An arginine at the end of a β-strand stood out in an otherwise largely hydrophobic site, offering a binder both backbone hydrogen bonding and a positive charge. It belonged to the target, the KH type-2 domain of small ribosomal subunit protein uS3 from Ehrlichia chaffeensis.

Target sequence: LRKFIKKAFYHASISKVVIARKVDVIMVNVYSAKPGVIIGKKGADIDKVKQQIVKMINNNIELNIIEVK

Starting minibinder, 93 residues: SRLSEEQREAVEGFVEIFAEYEGEEVVEFSAEEFYRRFGKYLSLLKSASDYIVVIVELSKRGSLEAAAVLINVALIEFGAEEVEKAVKEYLAQ

All structures and binding outcomes here were computed, not measured. Target residues are labelled as such; all others are the binder's.

Initially, the binder's strand and flanking residues paired with the target backbone from Ser15 to that arginine, Arg21. Binder helix 2 lay near the target's N-terminal helix, helix 4 covered hydrophobic strand residues, and helices 3 and 5 met the target helix carrying Met56. Each design modified the running best, and only improvements were carried forward.

Design 1 was Ser43→Asp + Val69→Tyr + Leu75→Ile. Ser43 had no steady partner, Val69 touched target Ile19 and Val28, and Leu75 touched target Val49 and Lys50. The variant was predicted to bind less strongly than the start. Tyr69 reached target Val17 and Ile19 while Phe29 lost its packing against both, suggesting that the new ring crowded the binder's strand.

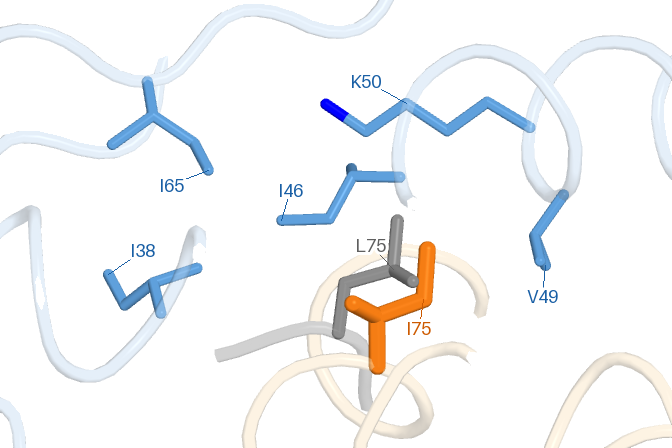
Leu75→Ile near target Ile46, Val49 and Lys50, with the old side chain gray, the new one orange and target residues blue. These views use one predicted model apiece and draw its polar contacts as dashes; only those that persist from model to model count as bonds in the text.

Design 2 was Phe29→Glu + Asn72→Met. Phe29 lay against target Val17 and Ile19, and Asn72, on helix 4, hydrogen-bonded to the backbone of target Val28 and Asn64. Computed binding was tighter, making this the running best. Glu29 kept only the backbone bond to target Val17, while Met72 nestled among target Val28, Val30, Leu63 and Ile65. A flexible, nonpolar chain plausibly suited that patch, though neither substitution was tested alone.

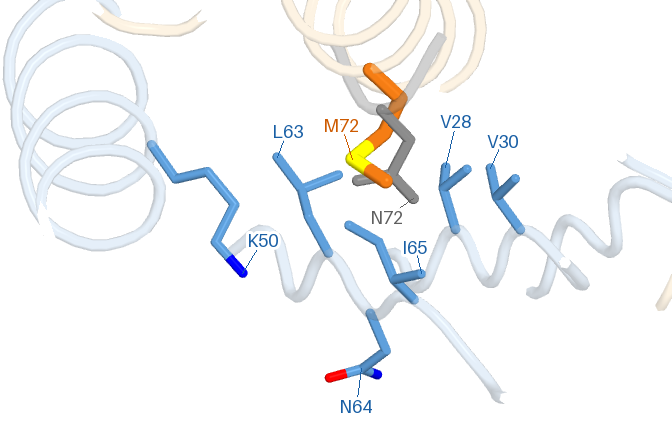
Asn72→Met among target Val28, Val30, Leu63 and Ile65.

Design 3 combined Phe18→His + Leu64→Ile + Met72→Leu. Phe18 touched target Ile19, Leu64 touched target Ile26 and Asn59, and Met72 occupied its hydrophobic patch. In the model, these changes left the binder worse at binding. His18 only grazed target Arg21 and Leu72 missed target Ile65, so thinner hydrophobic packing may have been responsible.

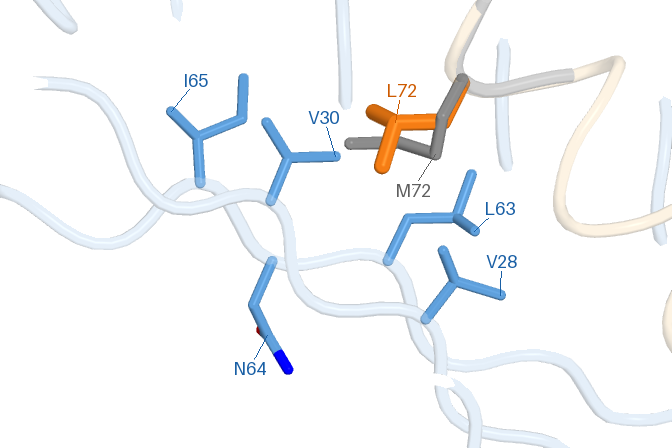
Met72→Leu beside target Val28, Val30 and Leu63.

Design 4 placed Tyr35→Asp + Gly39→Trp in helix 2. Tyr35 rested on target Arg2, Ile5 and Lys6, while Gly39 brushed the target's N-terminus. This was a far worse predicted binder than the running best. Trp39 met target Ala8, the binder shifted, and backbone bonds to target Ile19 and Arg21 disappeared. The bulky indole probably could not fit where glycine had been.

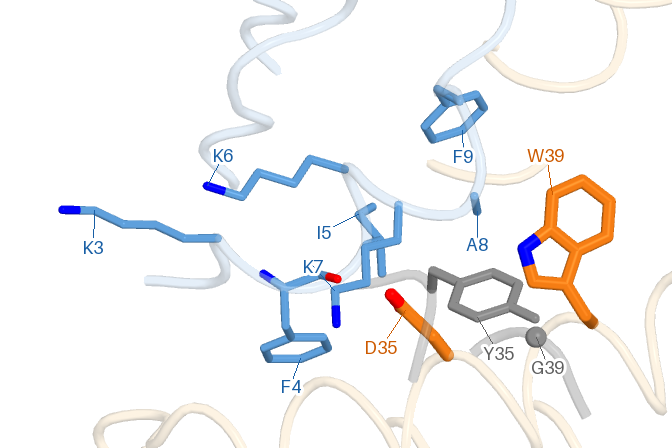
Tyr35→Asp + Gly39→Trp near target Ile5, Lys7 and Ala8.

Design 5, Glu25→Asp + Val27→Ser, changed residues whose backbones bonded to target Arg21 and Ile19. It was predicted to bind far less strongly. Neither replacement held a steady contact, and the binder moved. Side chains influence backbone shape, and aspartate and serine, both poor strand formers, may have undermined the pairing.

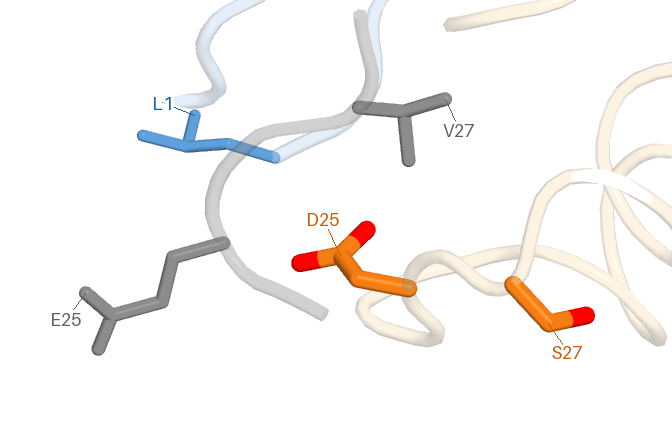
Glu25→Asp + Val27→Ser with target Leu1, the old binder overlaid on the new pose.

Design 6 was Leu45→Tyr + Met72→Phe + Val87→Leu. Leu45 had no steady partner, Met72 sat in its patch, and Val87 touched target Ile53. Computed binding was much looser. Leu87 met target Gln52 and Met56. Phe72 stayed in the patch, but nearby Leu75 lost target Ile46 and Lys50, perhaps because the rigid ring disturbed the seating of helix 4.

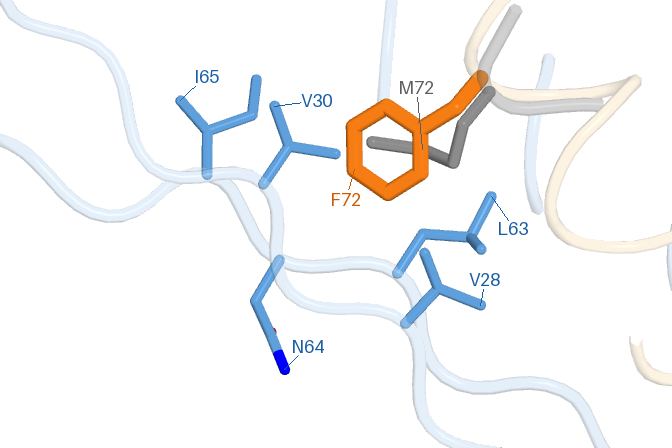
Met72→Phe among target Val28, Val30, Leu63 and Asn64.

Design 7 was Ser43→Val + Leu45→Phe. Ser43 skimmed target Leu1 and Arg2, and loop residue Leu45 had no lasting contact. Modelled binding was no better or worse. Val43 leaned on target Arg2 and Phe45 made a backbone hydrogen bond to it, but contacts with a potentially mobile chain end may be worth little.

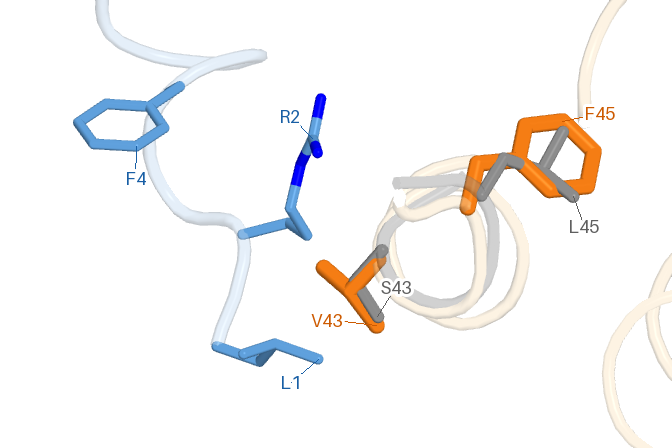
Ser43→Val + Leu45→Phe near target Leu1, Arg2 and Phe4.

Design 8, Ser43→Leu + Ile71→Met, changed the same peripheral serine and an isoleucine touching target Ile53 and Leu63. It was predicted to be about as good as the running best. Leu43 found target Phe4 and Met71 added target Lys50 and Ile61, but losses elsewhere, including Leu75 against target Ile46, possibly offset these gains.

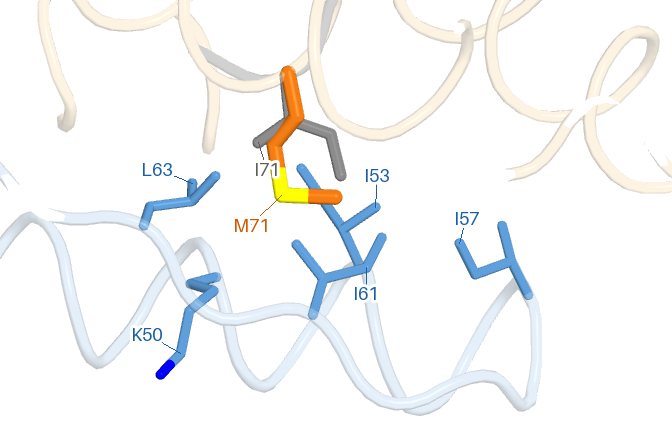
Ile71→Met among target Lys50, Ile53, Ile61 and Leu63.

Design 9 was Leu42→Phe + Glu77→Val, at residues touching target Ile5 and Phe4, respectively. It was expected to bind about as strongly as the running best. Both contacts persisted and Val77 also reached target Ile5, suggesting that extra hydrophobicity here offered little.

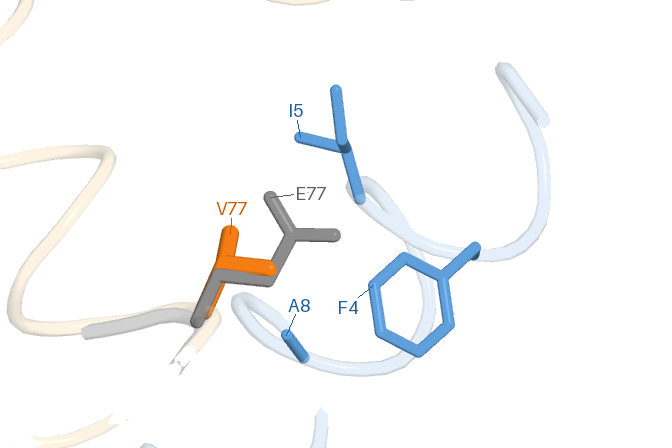
Glu77→Val beside target Phe4, Ile5 and Ala8.

Design 10, Tyr35→Glu + Met72→Thr, shortened the residues facing the target's N-terminal helix and hydrophobic patch. Computed binding was on par with the running best. Glu35 merely brushed the tyrosine's partners, and Thr72 retained only target Val28 and Leu63. The contacts did not explain this tolerance.

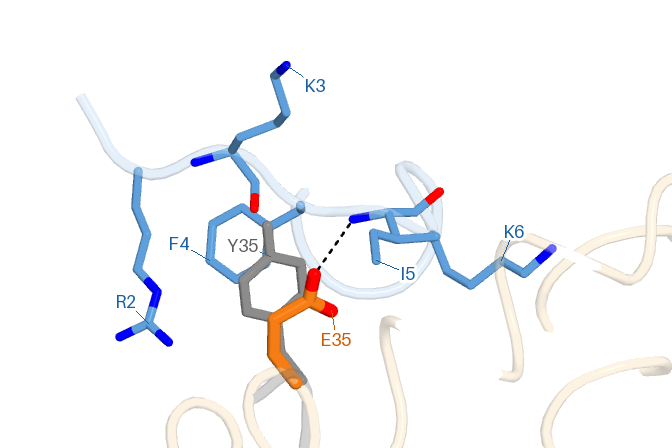
Tyr35→Glu near target Arg2, Ile5 and Lys6.

Design 11 was Tyr35→Asp + Glu65→Leu. Tyr35 touched target Arg2, Ile5 and Lys6, and Glu65 formed a salt bridge with target Arg21. In the model, binding appeared unchanged. Asp35 met target Phe4, while Leu65 lay against target Ile19, Arg21 and Ile26, where nonpolar packing may have compensated for the lost charge pair.

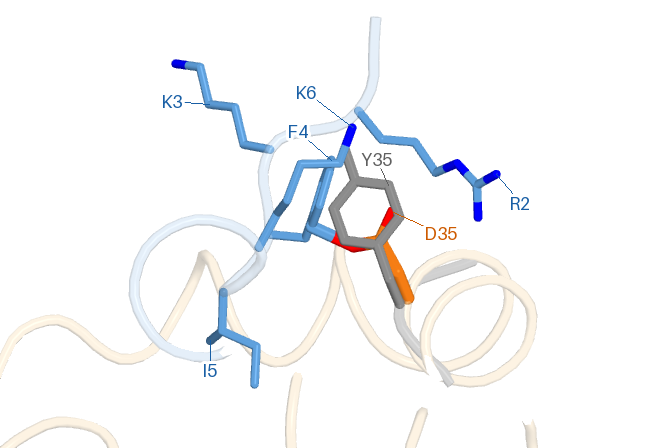
Tyr35→Asp near target Arg2, Phe4 and Lys6.

Design 12, Tyr35→Asp + Leu75→Phe, replaced that tyrosine again, along with a leucine touching target Ile46, Val49 and Lys50. It was a better predicted binder and became the running best. Asp35 hydrogen-bonded to the backbone of target Ile5, and Phe75 kept the leucine's partners while reaching target Leu63. Since Asp35 had brought no gain alongside Leu65, the ring spanning target helix and strand seemed the likelier cause, though it was not isolated.

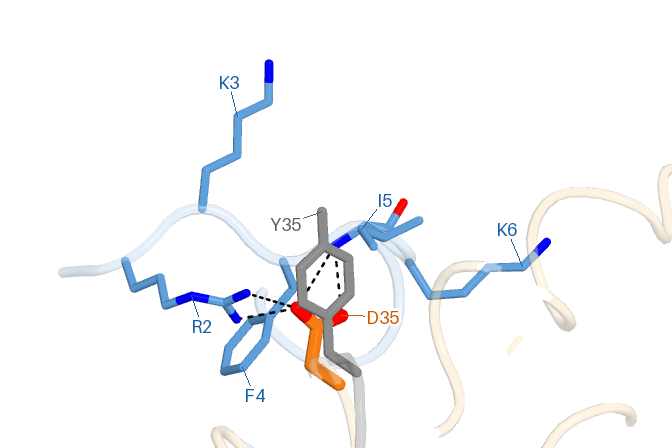
Tyr35→Asp beside target Phe4 and Ile5.

Design 13 was Ala31→Gln + Phe34→Tyr. Ala31 sat against target Phe4, Ile14 and Ser15, with a backbone bond to the serine, and Phe34 touched target Phe9 and Val17. The variant was predicted to bind far less strongly. Neither new residue held a contact, and pairing with target Ile19 and Arg21 vanished. This snug corner probably lacked room for larger, more polar groups.

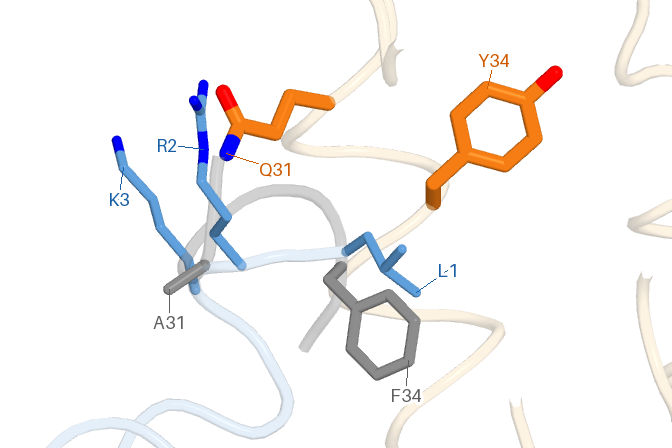
Ala31→Gln + Phe34→Tyr with target Leu1, Arg2 and Lys3, the old binder overlaid on the new pose.

Design 14 was Val69→Tyr + Met72→Trp. Val69 touched target Ile19, and Met72 still occupied its patch. Computed binding was looser. Tyr69 added target Val17, and Trp72 reached target Ile38 and bonded to the backbone of target Val28. However, Phe34 lost target Phe9 and Glu65 lost target Ile26, as though accommodating the rings had disturbed the wider fit.

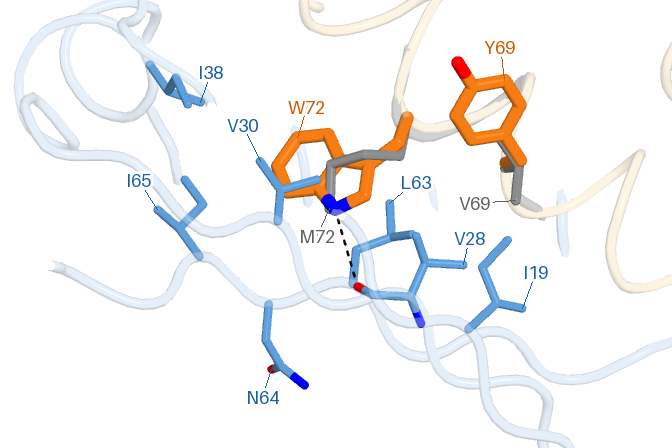
Val69→Tyr + Met72→Trp among target Ile19, Val28 and Ile38.

Design 15, Asp35→Trp + Met72→Tyr, changed the aspartate touching target Phe4 and Ile5 and the same methionine. The model made it much worse at binding. Trp35 covered target Arg2, Ile5 and Lys6, and Tyr72 bonded to the backbone of target Val28 and Asn64. Yet Val69 lost target Ile19 and Phe75 lost target Leu63, again suggesting that a ring at 72 displaced its neighbours.

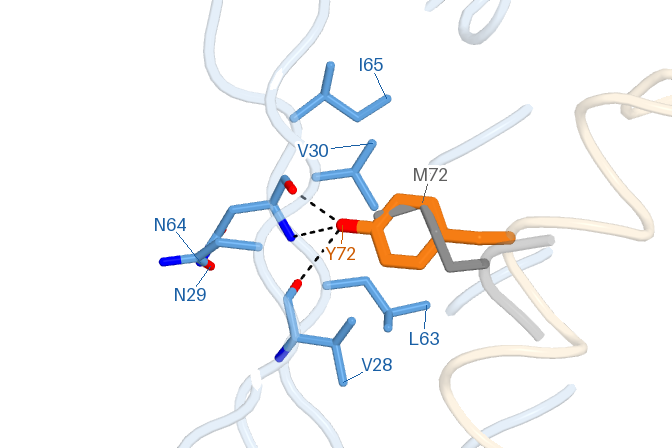
Met72→Tyr beside target Val28, Leu63 and Asn64.

Design 16 was Asp35→Tyr + Leu64→Ile. Asp35 bonded to target Ile5, and Leu64 touched target Ile26 and Asn59. Its predicted binding roughly matched the running best. Ile64 kept both partners and Tyr35 touched target Ile5 without the hydrogen bond, implying that this bond mattered little.

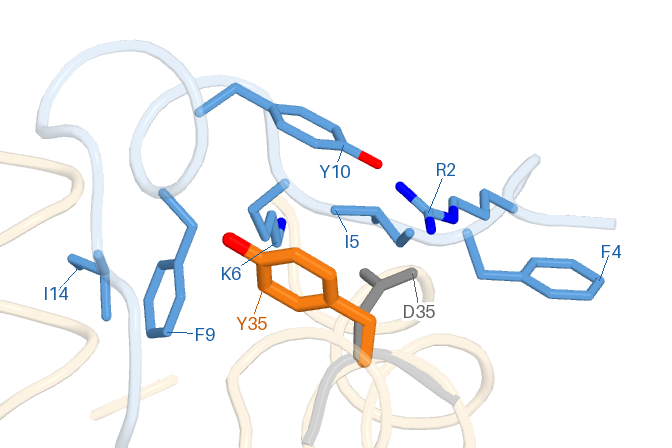
Asp35→Tyr near target Phe4, Ile5 and Phe9.

Design 17 was Val27→Glu + Met72→Ala. Val27 paired with target Ile19, and Met72 touched target Val28, Val30, Leu63 and Ile65. It was expected to bind far less strongly. Glu27 lost contact, backbone bonds to target Ser15 and Arg21 broke, and Ala72 scarcely reached the patch. Disrupted pairing, an underfilled patch or both could have been responsible.

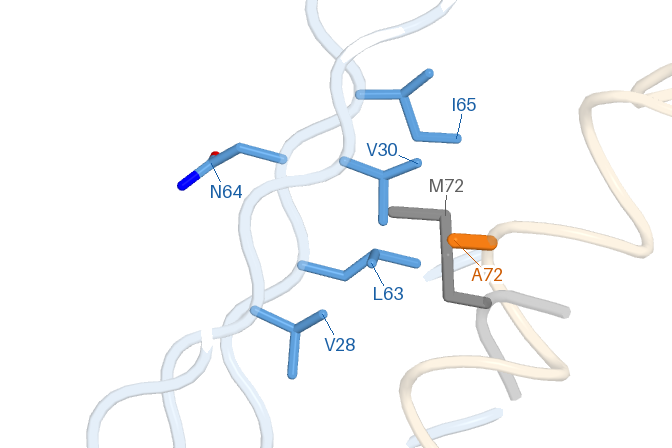
Met72→Ala facing target Val28, Val30 and Leu63.

Design 18 was Lys40→Arg + Leu64→Arg. Lys40 grazed target Ile5, and Leu64 rested on target Ile26 and Asn59. Computed binding stayed on par. Arg40 had no steady partner, while Arg64 kept the leucine's contacts and added a backbone hydrogen bond to target Asn59. Its long aliphatic stem probably stood in for leucine.

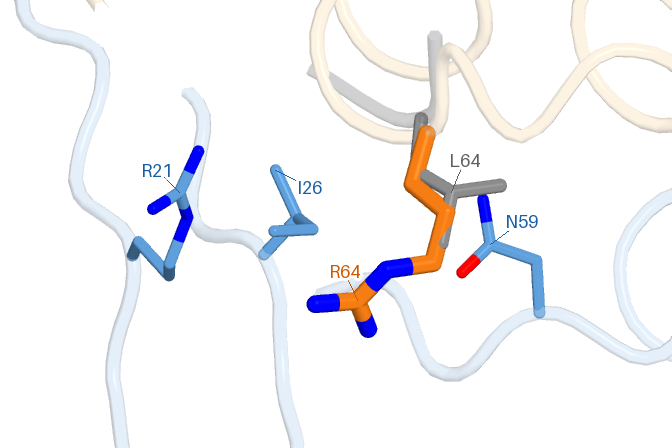
Leu64→Arg near target Arg21, Ile26 and Asn59.

Design 19 was Val26→Glu + Glu29→Leu + Asp35→Leu. Val26 skimmed target Val18 through Ala20, Glu29 paired with target Val17, and Asp35 touched target Phe4 and Ile5. Modelled binding improved, and all three were kept. Glu26 settled against target Val18 and Ala20, Leu29 preserved the pairing, and Leu35 contacted target Ile5, Lys6 and Phe9. Closer packing on both strand and helix plausibly helped, but individual contributions could not be separated.

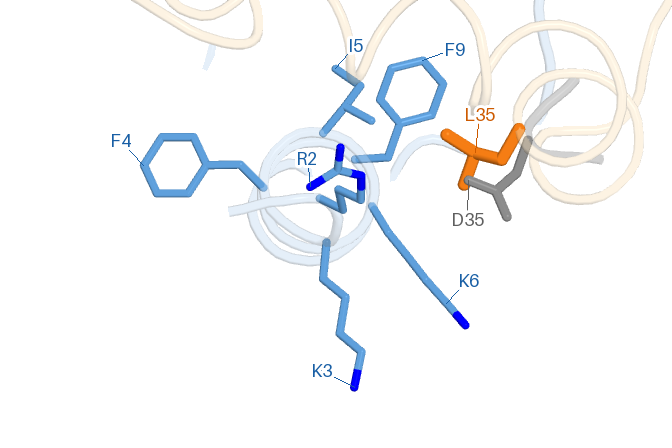
Asp35→Leu beside target Ile5, Lys6 and Phe9.

Design 19 was the overall best, with a confidently modelled interface and far better predicted binding than the start. Its net changes were Val26→Glu + Phe29→Leu + Tyr35→Leu + Asn72→Met + Leu75→Phe.

Final sequence: SRLSEEQREAVEGFVEIFAEYEGEEEVELSAEEFLRRFGKYLSLLKSASDYIVVIVELSKRGSLEAAAVLIMVAFIEFGAEEVEKAVKEYLAQ

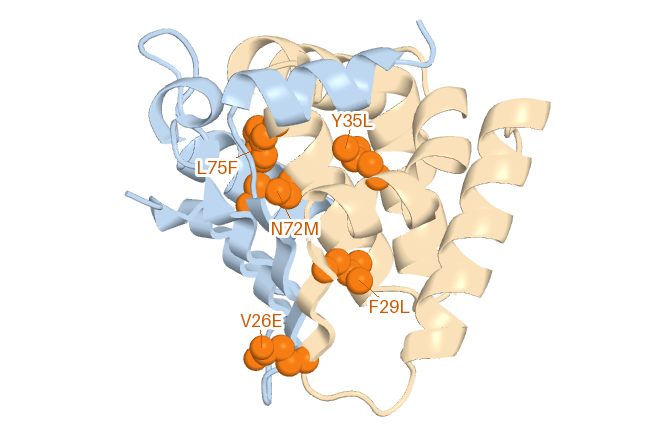
The whole final complex, target pale blue and binder pale orange, with side chains that differ from the start as orange spheres.

The predictions favored a binder that kept backbone pairing from positions 25, 27, 29 and 31 to target Arg21, Ile19, Val17 and Ser15, with strand-forming Val27, small Ala31 and nonpolar Phe34. They also favored fitted hydrophobic packing from helix 4: compact Val69 on target Ile19, flexible Met72 among target Val28, Val30, Leu63 and Ile65, and aromatic Phe75 between target Ile46 and Leu63. Position 35 accepted varied chemistry, with leucine in the best design, and positions 64 and 65 also tolerated change.

Because substitutions came in groups, the warnings remain inferences. The predictions disfavored rings at 69 or 72, bulk at 31 or 39, and polar replacements for Val27, and new local contacts did not make up for losing the strand pairing.